The target was the Carrier domain-containing protein from the PVC group.

Target sequence: MDENIEQQIKEMIVERLFLKIKPQDMENDKGLIDVYGIDSFNIMEIVVGLEELYGITIKPGEFKLSNFKTVGTIAEFVRSKKK

Starting nanobody, numbered sequentially along the chain: QVQLVESGGGSVQPGGSLRLSCVVSGYTSGVHAVGWFRQVPGKGLEWVSGIYVRSGSTYYADSVKGRFTISQDNAKNTVYLQMNSLKPEDTAMYYCAALMIFYETDLMLLYWGKGTQVTVSS

Structure prediction before any mutation:
């Protein structure tokens, strides 16, 4: 169901990047770079994680910089890809 | 437009060394960061190391710190991964990835190479 996507993304990010916060403490609308300190290699890891988690292929240019800004905008991207 | 070709993989005994190369075609104006990932069959991709092209800043996963060194030769459009003190658990297909970011057009491009196999015999 679509309502779990944000939580799944938070869990993936915290786990893959070894963040020292709980997934439930990540907020959907807070900047990944500005608030959570995510760098360019973390972007690569998140793309890999989304592909693995949702069984999708993200072609160059499909994942916009604006899609990466927050958990919420990543979730919007994932929902659009699943349609 | 961007292509990445890895080379330098092979078989080596534990304690040995290999140097991987990632040649990036078409990147002279746009590559922000290059990373190395590895994958054991049936497992997910694991990030290994990365370099920011402009600053030259380097980063490593804890599992490879002190053993692996990432570097670049911009004249050859090549990123290297020097792997020393290799262990059987380093056995994997190694991929390079290039991230390009164009803020003014909201464009983010992530390209992957085809991989090069590293086997550390046990």
């Amino acid at each position: 169901m679509d309502e779990n996507i944000e939580q799944q993304i938070k869990e993936m990010i915290v786990e893959r990047l070894f963040l020292k916060i709980k997934p439930q403490d990540m907020e959907n609308d807070k900047g990944l770079i500005d608030v959570y300190g995510i760098d360019s290699f973390n972007i690569m890891e998140i793309v890999v994680g989304l592909e693995e988690l949702y069984g999708i292929t993200i072609k160059p240019g499909e994942f916009k910089l604006s899609n990466f800004k927050t958990v919420g905008t990543i979730a919007e991207f994932v929902r659009s890809k699943k349609k | 437009q961007v292509q990445l070709v890895e080379s330098g993989g092979g078989s080596v005994q534990p304690g040995g060394s290999l140097r991987l190369s990632c040649v990036v075609s078409g990147y002279t104006s746009g590559v922000h960061a290059v990373g190395w990932f590895r994958q054991v069959p049936g497992k997910g991709l694991e990030w290994v190391s990365g370099i920011y092209v402009r600053s030259g800043s380097t980063y490593y996963a804890d599992s490879v710190k002190g053993r692996f060194t990432i570097s670049q030769d911009n004249a050859k459009n090549t990123v290297y991964l020097q792997m020393n003190s290799l262990k059987p658990e380093d056995t994997a297909m190694y991929y390079c990835a290039a991230l390009m970011i164009f803020y003014e057009t909201d464009l983010m491009l992530l390209y992957w190479g085809k991989g090069t196999q590293v086997t550390v015999s046990s």

All structures and binding effects described here were computed, and only experiments could confirm them.

Round 1 mutated Y to P at position 103, in the nanobody's CDR3, and was expected to reduce affinity sharply. Y103 had rested against target L65, whereas the proline variant could not be placed reliably on the target. The starting design remained the current lead.

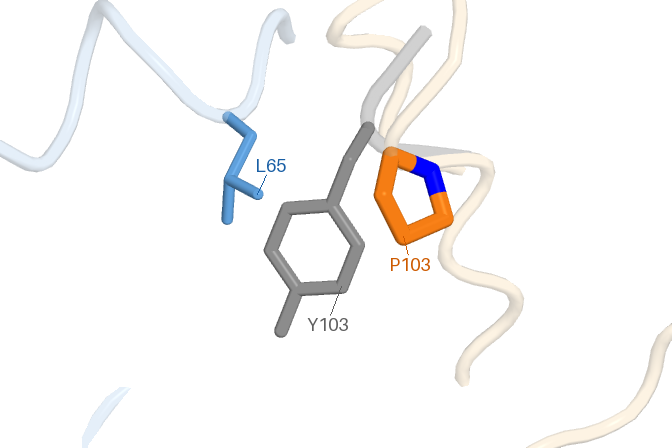
Y to P at position 103 beside L65, with the old side chain gray, the new one orange and target residues blue. Dashes in these pictures mark polar contacts in a single prediction; only those that persist from model to model count as bonds in the text.

In round 2, Y to K at position 59, in CDR2, left expected affinity about unchanged. Lysine kept the tyrosine's contact with target F41 and added a salt bridge to target D39. CDR3 gained some contacts and lost others, including the backbone hydrogen bond from its M108 to target G61, which may have offset the charge pair. The mutation was not kept.

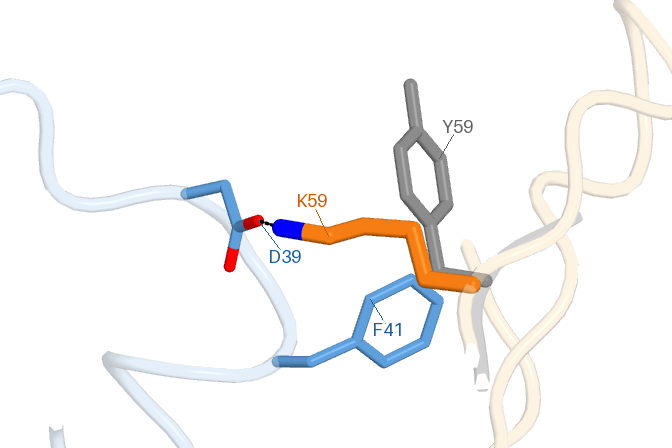
Y to K at position 59, with target D39 and F41.

Round 3 changed G to S at position 35, in CDR1, and was expected to enhance affinity. Glycine had only grazed target M44, but serine sat against it. The binder's L99 also reached M44, and its F37 reached target V48. A small side chain probably filled a gap against this target helix. The variant became the current lead.

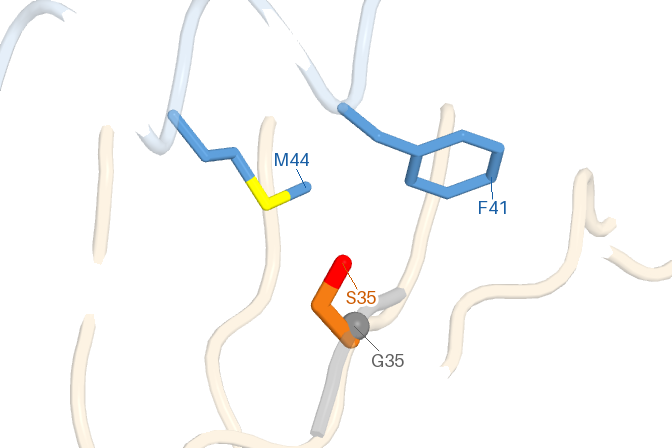
G to S at position 35, with target F41 and M44.

Y to F at position 111, the CDR3 mutation of round 4, was expected to reduce affinity greatly. Either ring lay against target P60, although the binder's S35 lost touch with target M44. The contacts did not explain why removing the hydroxyl cost so much.

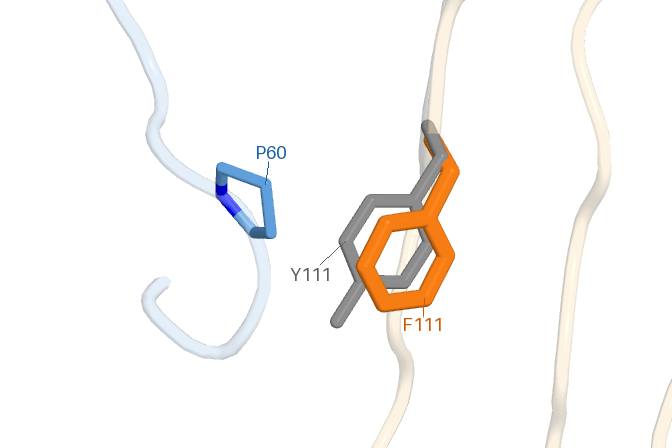
Y to F at position 111, with target P60.

Round 5 tried Y to R at position 52, in CDR2, with a large expected reduction in affinity. Y52 had leaned on target S40 and F41 and hydrogen-bonded to the S40 backbone. Arginine yielded no trustworthy model of the complex, perhaps because a long, charged chain suited this surface poorly.

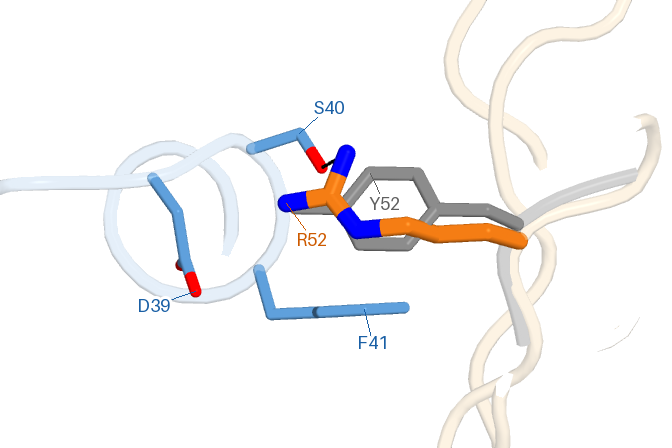
Y to R at position 52, with target D39, S40 and F41.

For round 6, Y to W at position 52 was also expected to reduce affinity severely. No dependable binding arrangement emerged to replace the tyrosine's hold on target S40 and F41. Tryptophan was aromatic too, but its double ring may have been too bulky.

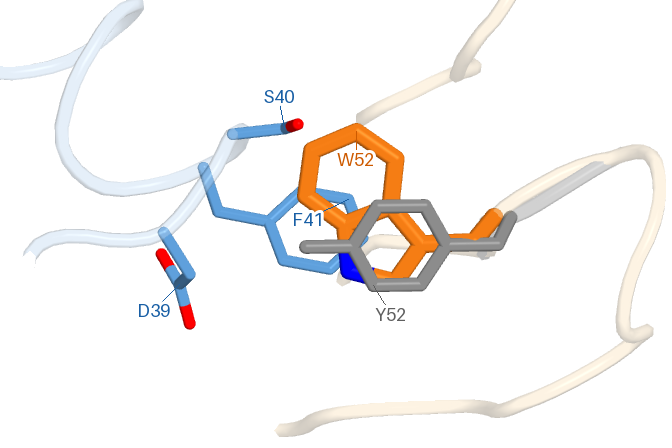
Y to W at position 52, laid onto the earlier design's pose, with target D39, S40 and F41.

Round 7 returned to Y to K at position 59, now alongside S35, and this was expected to enhance affinity. Lysine's hydrocarbon stem could lie against target F41 as the ring had, while its positive tip paired with target D39. Unlike in round 2, no contacts were lost elsewhere, which plausibly let the salt bridge pay off. The current lead now carried S35 and K59.

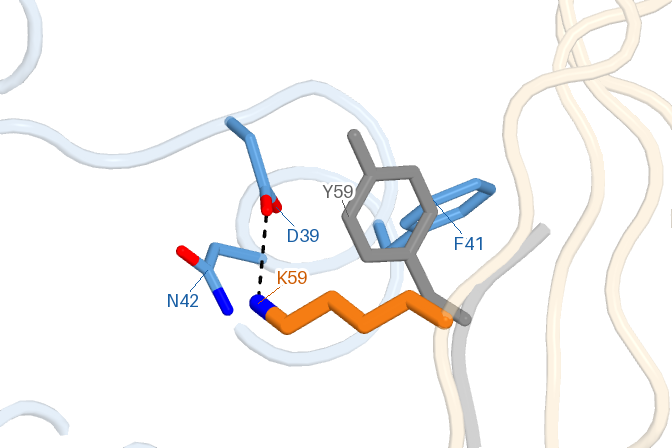
Y to K at position 59, with target D39, F41 and N42.

In round 8, L to R at position 110, in CDR3, was expected to reduce affinity. Arginine retained leucine's contacts with target M44 and V47, reached F63, formed a salt bridge with E51 and hydrogen-bonded to the I58 backbone. However, the binder's S35 came away from target M44, and its L109 and Y111 from target P60. The new polar bonds apparently did not repay the disturbed packing.

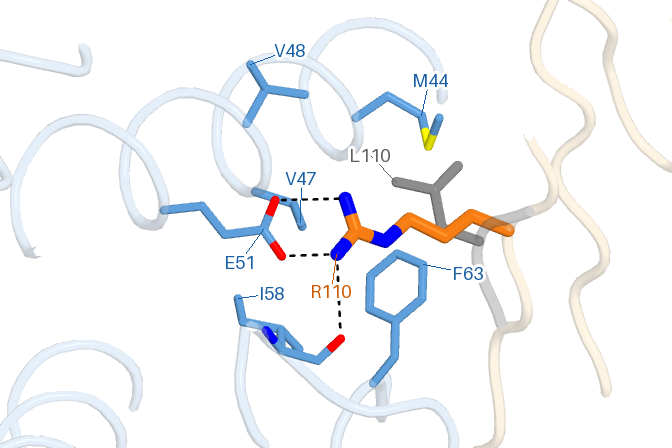
L to R at position 110, with target M44, V47, E51, I58 and F63.

Round 9 mutated L to Y at position 110, and a steep reduction in affinity was expected. The variant's placement on the target was uncertain. A large ring with a polar tip may have fitted badly into the greasy spot that leucine occupied at target M44 and V47.

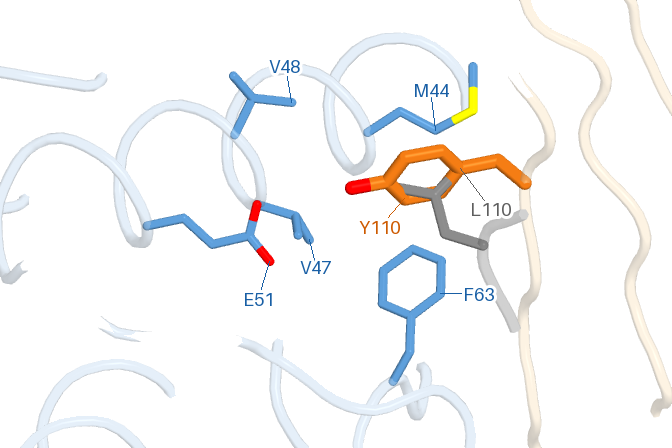
L to Y at position 110, with target M44, V47, V48, E51 and F63.

Y to P at position 52, in round 10, was expected to reduce affinity substantially. Proline touched target F41 but gave up the packing and hydrogen bond at target S40. The binder's H32 also lost its bond to S40, and CDR3 loosened at target L65 and P60. Proline's constrained backbone may have spread the disruption beyond its own site.

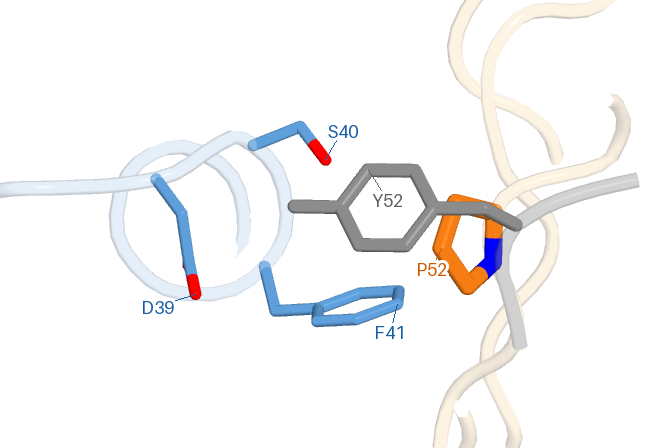
Y to P at position 52, with target D39, S40 and F41.

Round 11 introduced L to N at position 110, which was expected to reduce affinity markedly. Asparagine kept target M44 and met F63 but lost V47. Despite some gains along CDR3, the binder's S35 and Y111 parted from target M44 and P60, respectively. A polar amide was probably a poor partner for this hydrophobic patch.

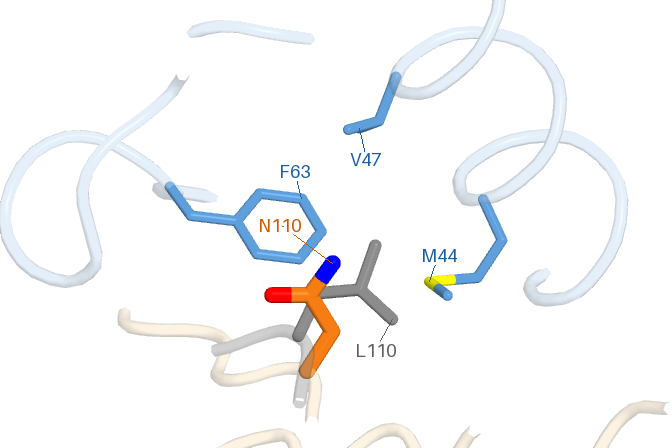
L to N at position 110, with target M44, V47 and F63.

With Y to L at position 52 in round 12, affinity was expected to stay about level. Leucine held on to target F41 while dropping the tyrosine's packing and hydrogen bond at target S40, so those interactions seemed dispensable with this side chain. The current lead kept Y52.

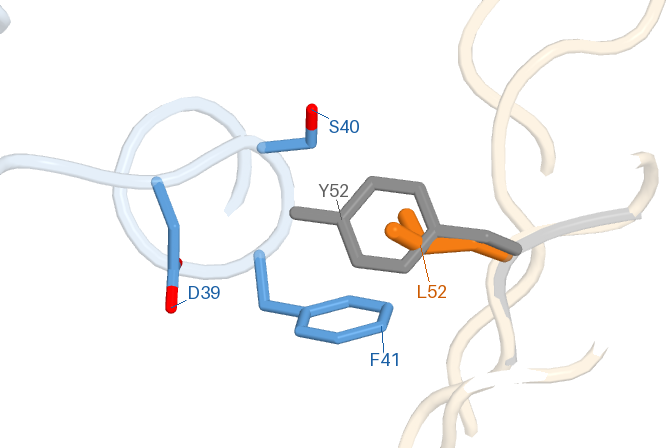
Y to L at position 52, with target D39, S40 and F41.

Round 13 changed S to V at position 35 and was expected to reduce affinity drastically. Serine had nestled against target M44, but valine produced no credible complex. Taken with round 3, this suggested room for a small side chain but not a branched one.

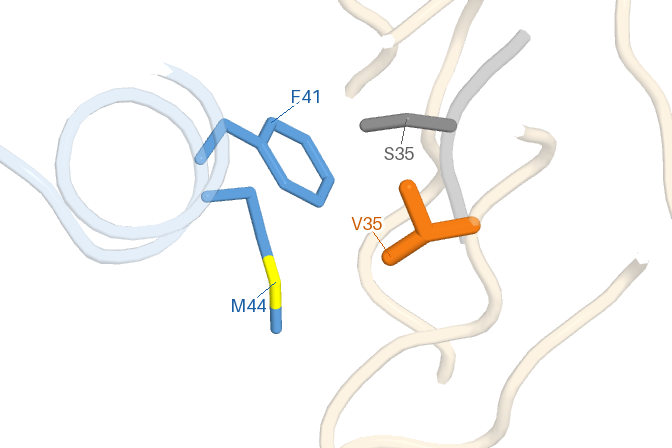
S to V at position 35, with target F41 and M44.

Round 14 revisited Y to P at position 103, this time with S35 and K59 present, and was expected to enhance affinity. Proline took over the contact with target L65, and the binder's M108 recovered its backbone hydrogen bond to target G61. Proline may have stiffened CDR3 in a useful shape. The contacts did not explain the reversal from round 1, but the effect evidently depended on the surrounding sequence. This variant became the current lead.

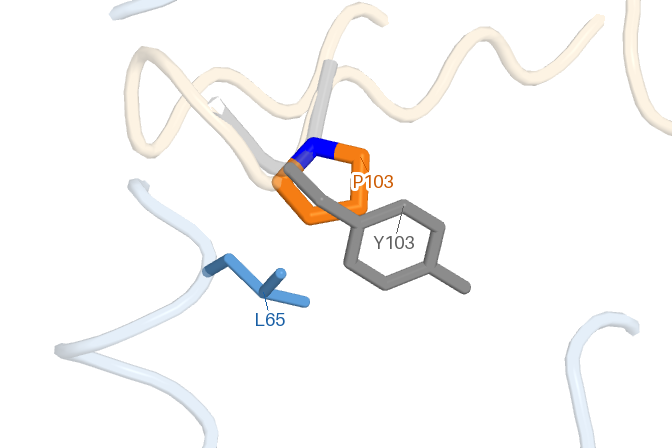
Y to P at position 103, with target L65.

In round 15, P to M at position 103 was expected to reduce affinity. Methionine still touched target L65, but the backbone bond of the binder's M108 moved from target G61 to F63. Since tyrosine, proline and methionine all reached L65, loop shape probably mattered more than that contact.

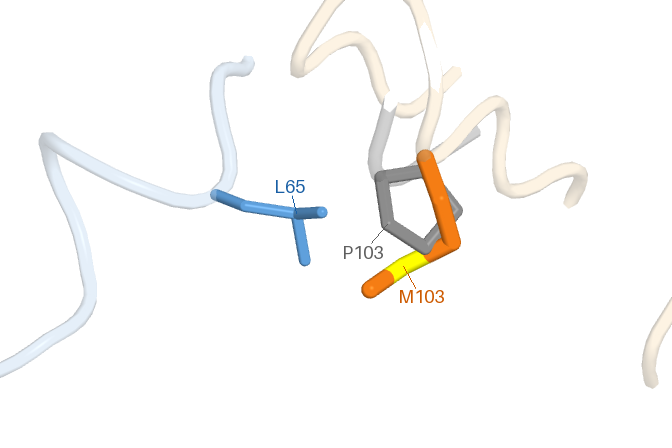
P to M at position 103, with target L65.

M to R at position 108, tested in round 16, was expected to reduce affinity heavily. This CDR3 methionine had lain among target I43, F63 and L65, and with arginine the complex could not be modelled convincingly. Burying a charge among those nonpolar residues was the likely obstacle.

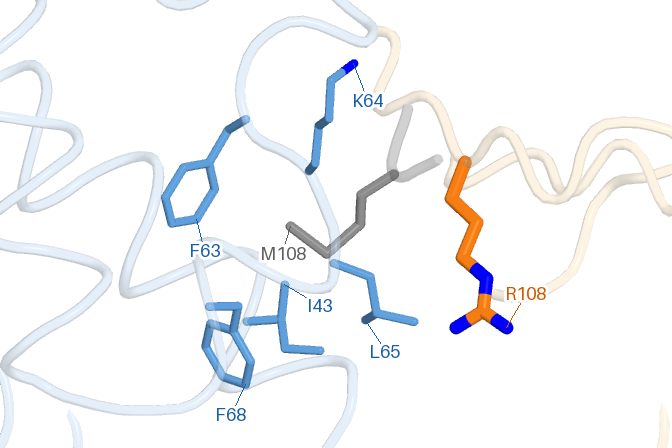
M to R at position 108, laid onto the earlier design's pose, with target I43, F63, K64, L65 and F68.

Round 17 mutated D to R at position 106, also in CDR3, with a large reduction in affinity expected. Aspartate had touched target S66 and hydrogen-bonded to its side chain and to the backbones of S66 and L65. Arginine kept only the backbone-to-backbone bond with L65, and the binder's I101 and P103 slipped off that residue. A short carboxylate, able to accept hydrogen bonds, seemed to anchor the loop in a way arginine could not.

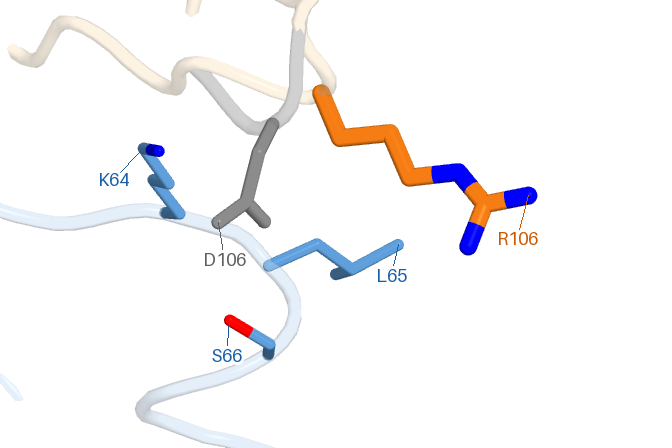
D to R at position 106, with target K64, L65 and S66.

For round 18, Y to F at position 52 was expected to reduce affinity. The ring still met target S40 and F41, but the hydrogen bond to the S40 backbone went with the hydroxyl. Leucine had lost the same bond with little expected effect, so the hydroxyl perhaps mattered only when a ring occupied the site.

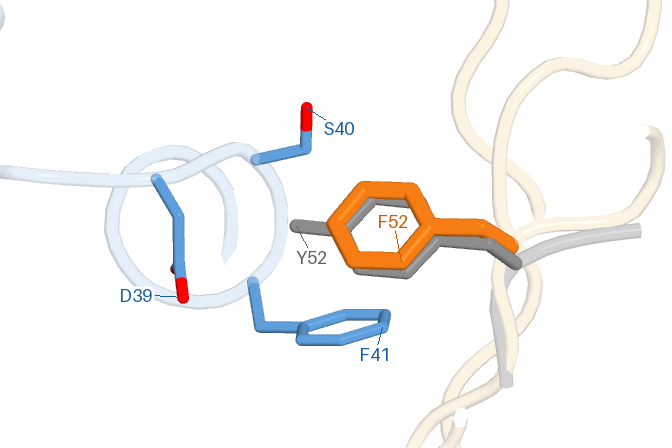
Y to F at position 52, with target D39, S40 and F41.

Round 19 tried L to F at position 110, which was expected to reduce affinity. Phenylalanine contacted target M44 and V47 just as leucine had, so the contacts offered no explanation. A flat ring may have fitted less snugly than a branched chain.

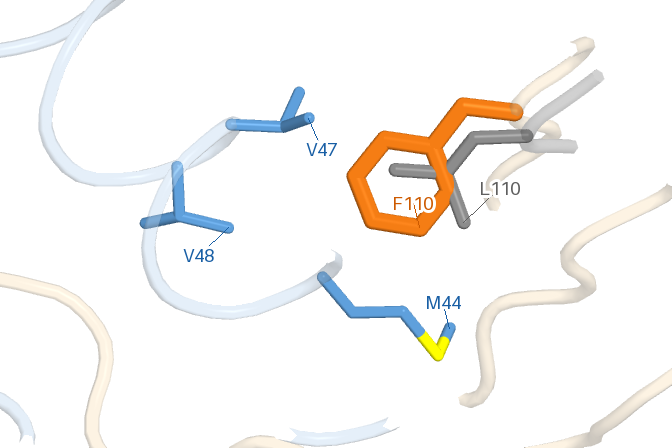
L to F at position 110, with target M44, V47 and V48.

The best design was the current lead from round 14, combining G to S at position 35, Y to K at position 59 and Y to P at position 103. It had a confidently modelled interface and was expected to enhance affinity greatly over the start.

Final sequence: QVQLVESGGGSVQPGGSLRLSCVVSGYTSGVHAVSWFRQVPGKGLEWVSGIYVRSGSTKYADSVKGRFTISQDNAKNTVYLQMNSLKPEDTAMYYCAALMIFPETDLMLLYWGKGTQVTVSS

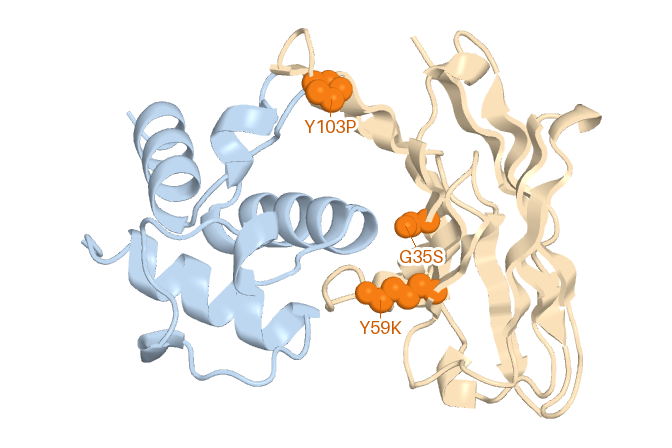
The whole final complex, with the target pale blue, the binder pale orange and the side chains that differ from the start as orange spheres.

Overall, the predictions favored close nonpolar packing on this target, supported by well-placed polar bonds. On the binder, that meant a small serine at 35 against target M44, leucine at 110 against target M44 and V47, and methionine at 108 among target I43, F63 and L65. Aspartate was favored at 106 for target L65 and S66, and tyrosine at 111 over target P60. Position 52, at target F41, suited tyrosine or leucine. Lysine at 59, paired with target D39, helped once S35 was present, and proline at 103 once both were. The binder's framework residues F37, L45, W47 and W112 also contacted the target but went untested.

The predictions disfavored valine at 35, methionine at 103, arginine at 52, 106, 108 or 110, and phenylalanine at 52, 110 or 111. They also argued against tryptophan or proline at 52 and tyrosine or asparagine at 110. Added contacts did not assure a predicted gain, particularly when packing on target M44 and P60 was lost.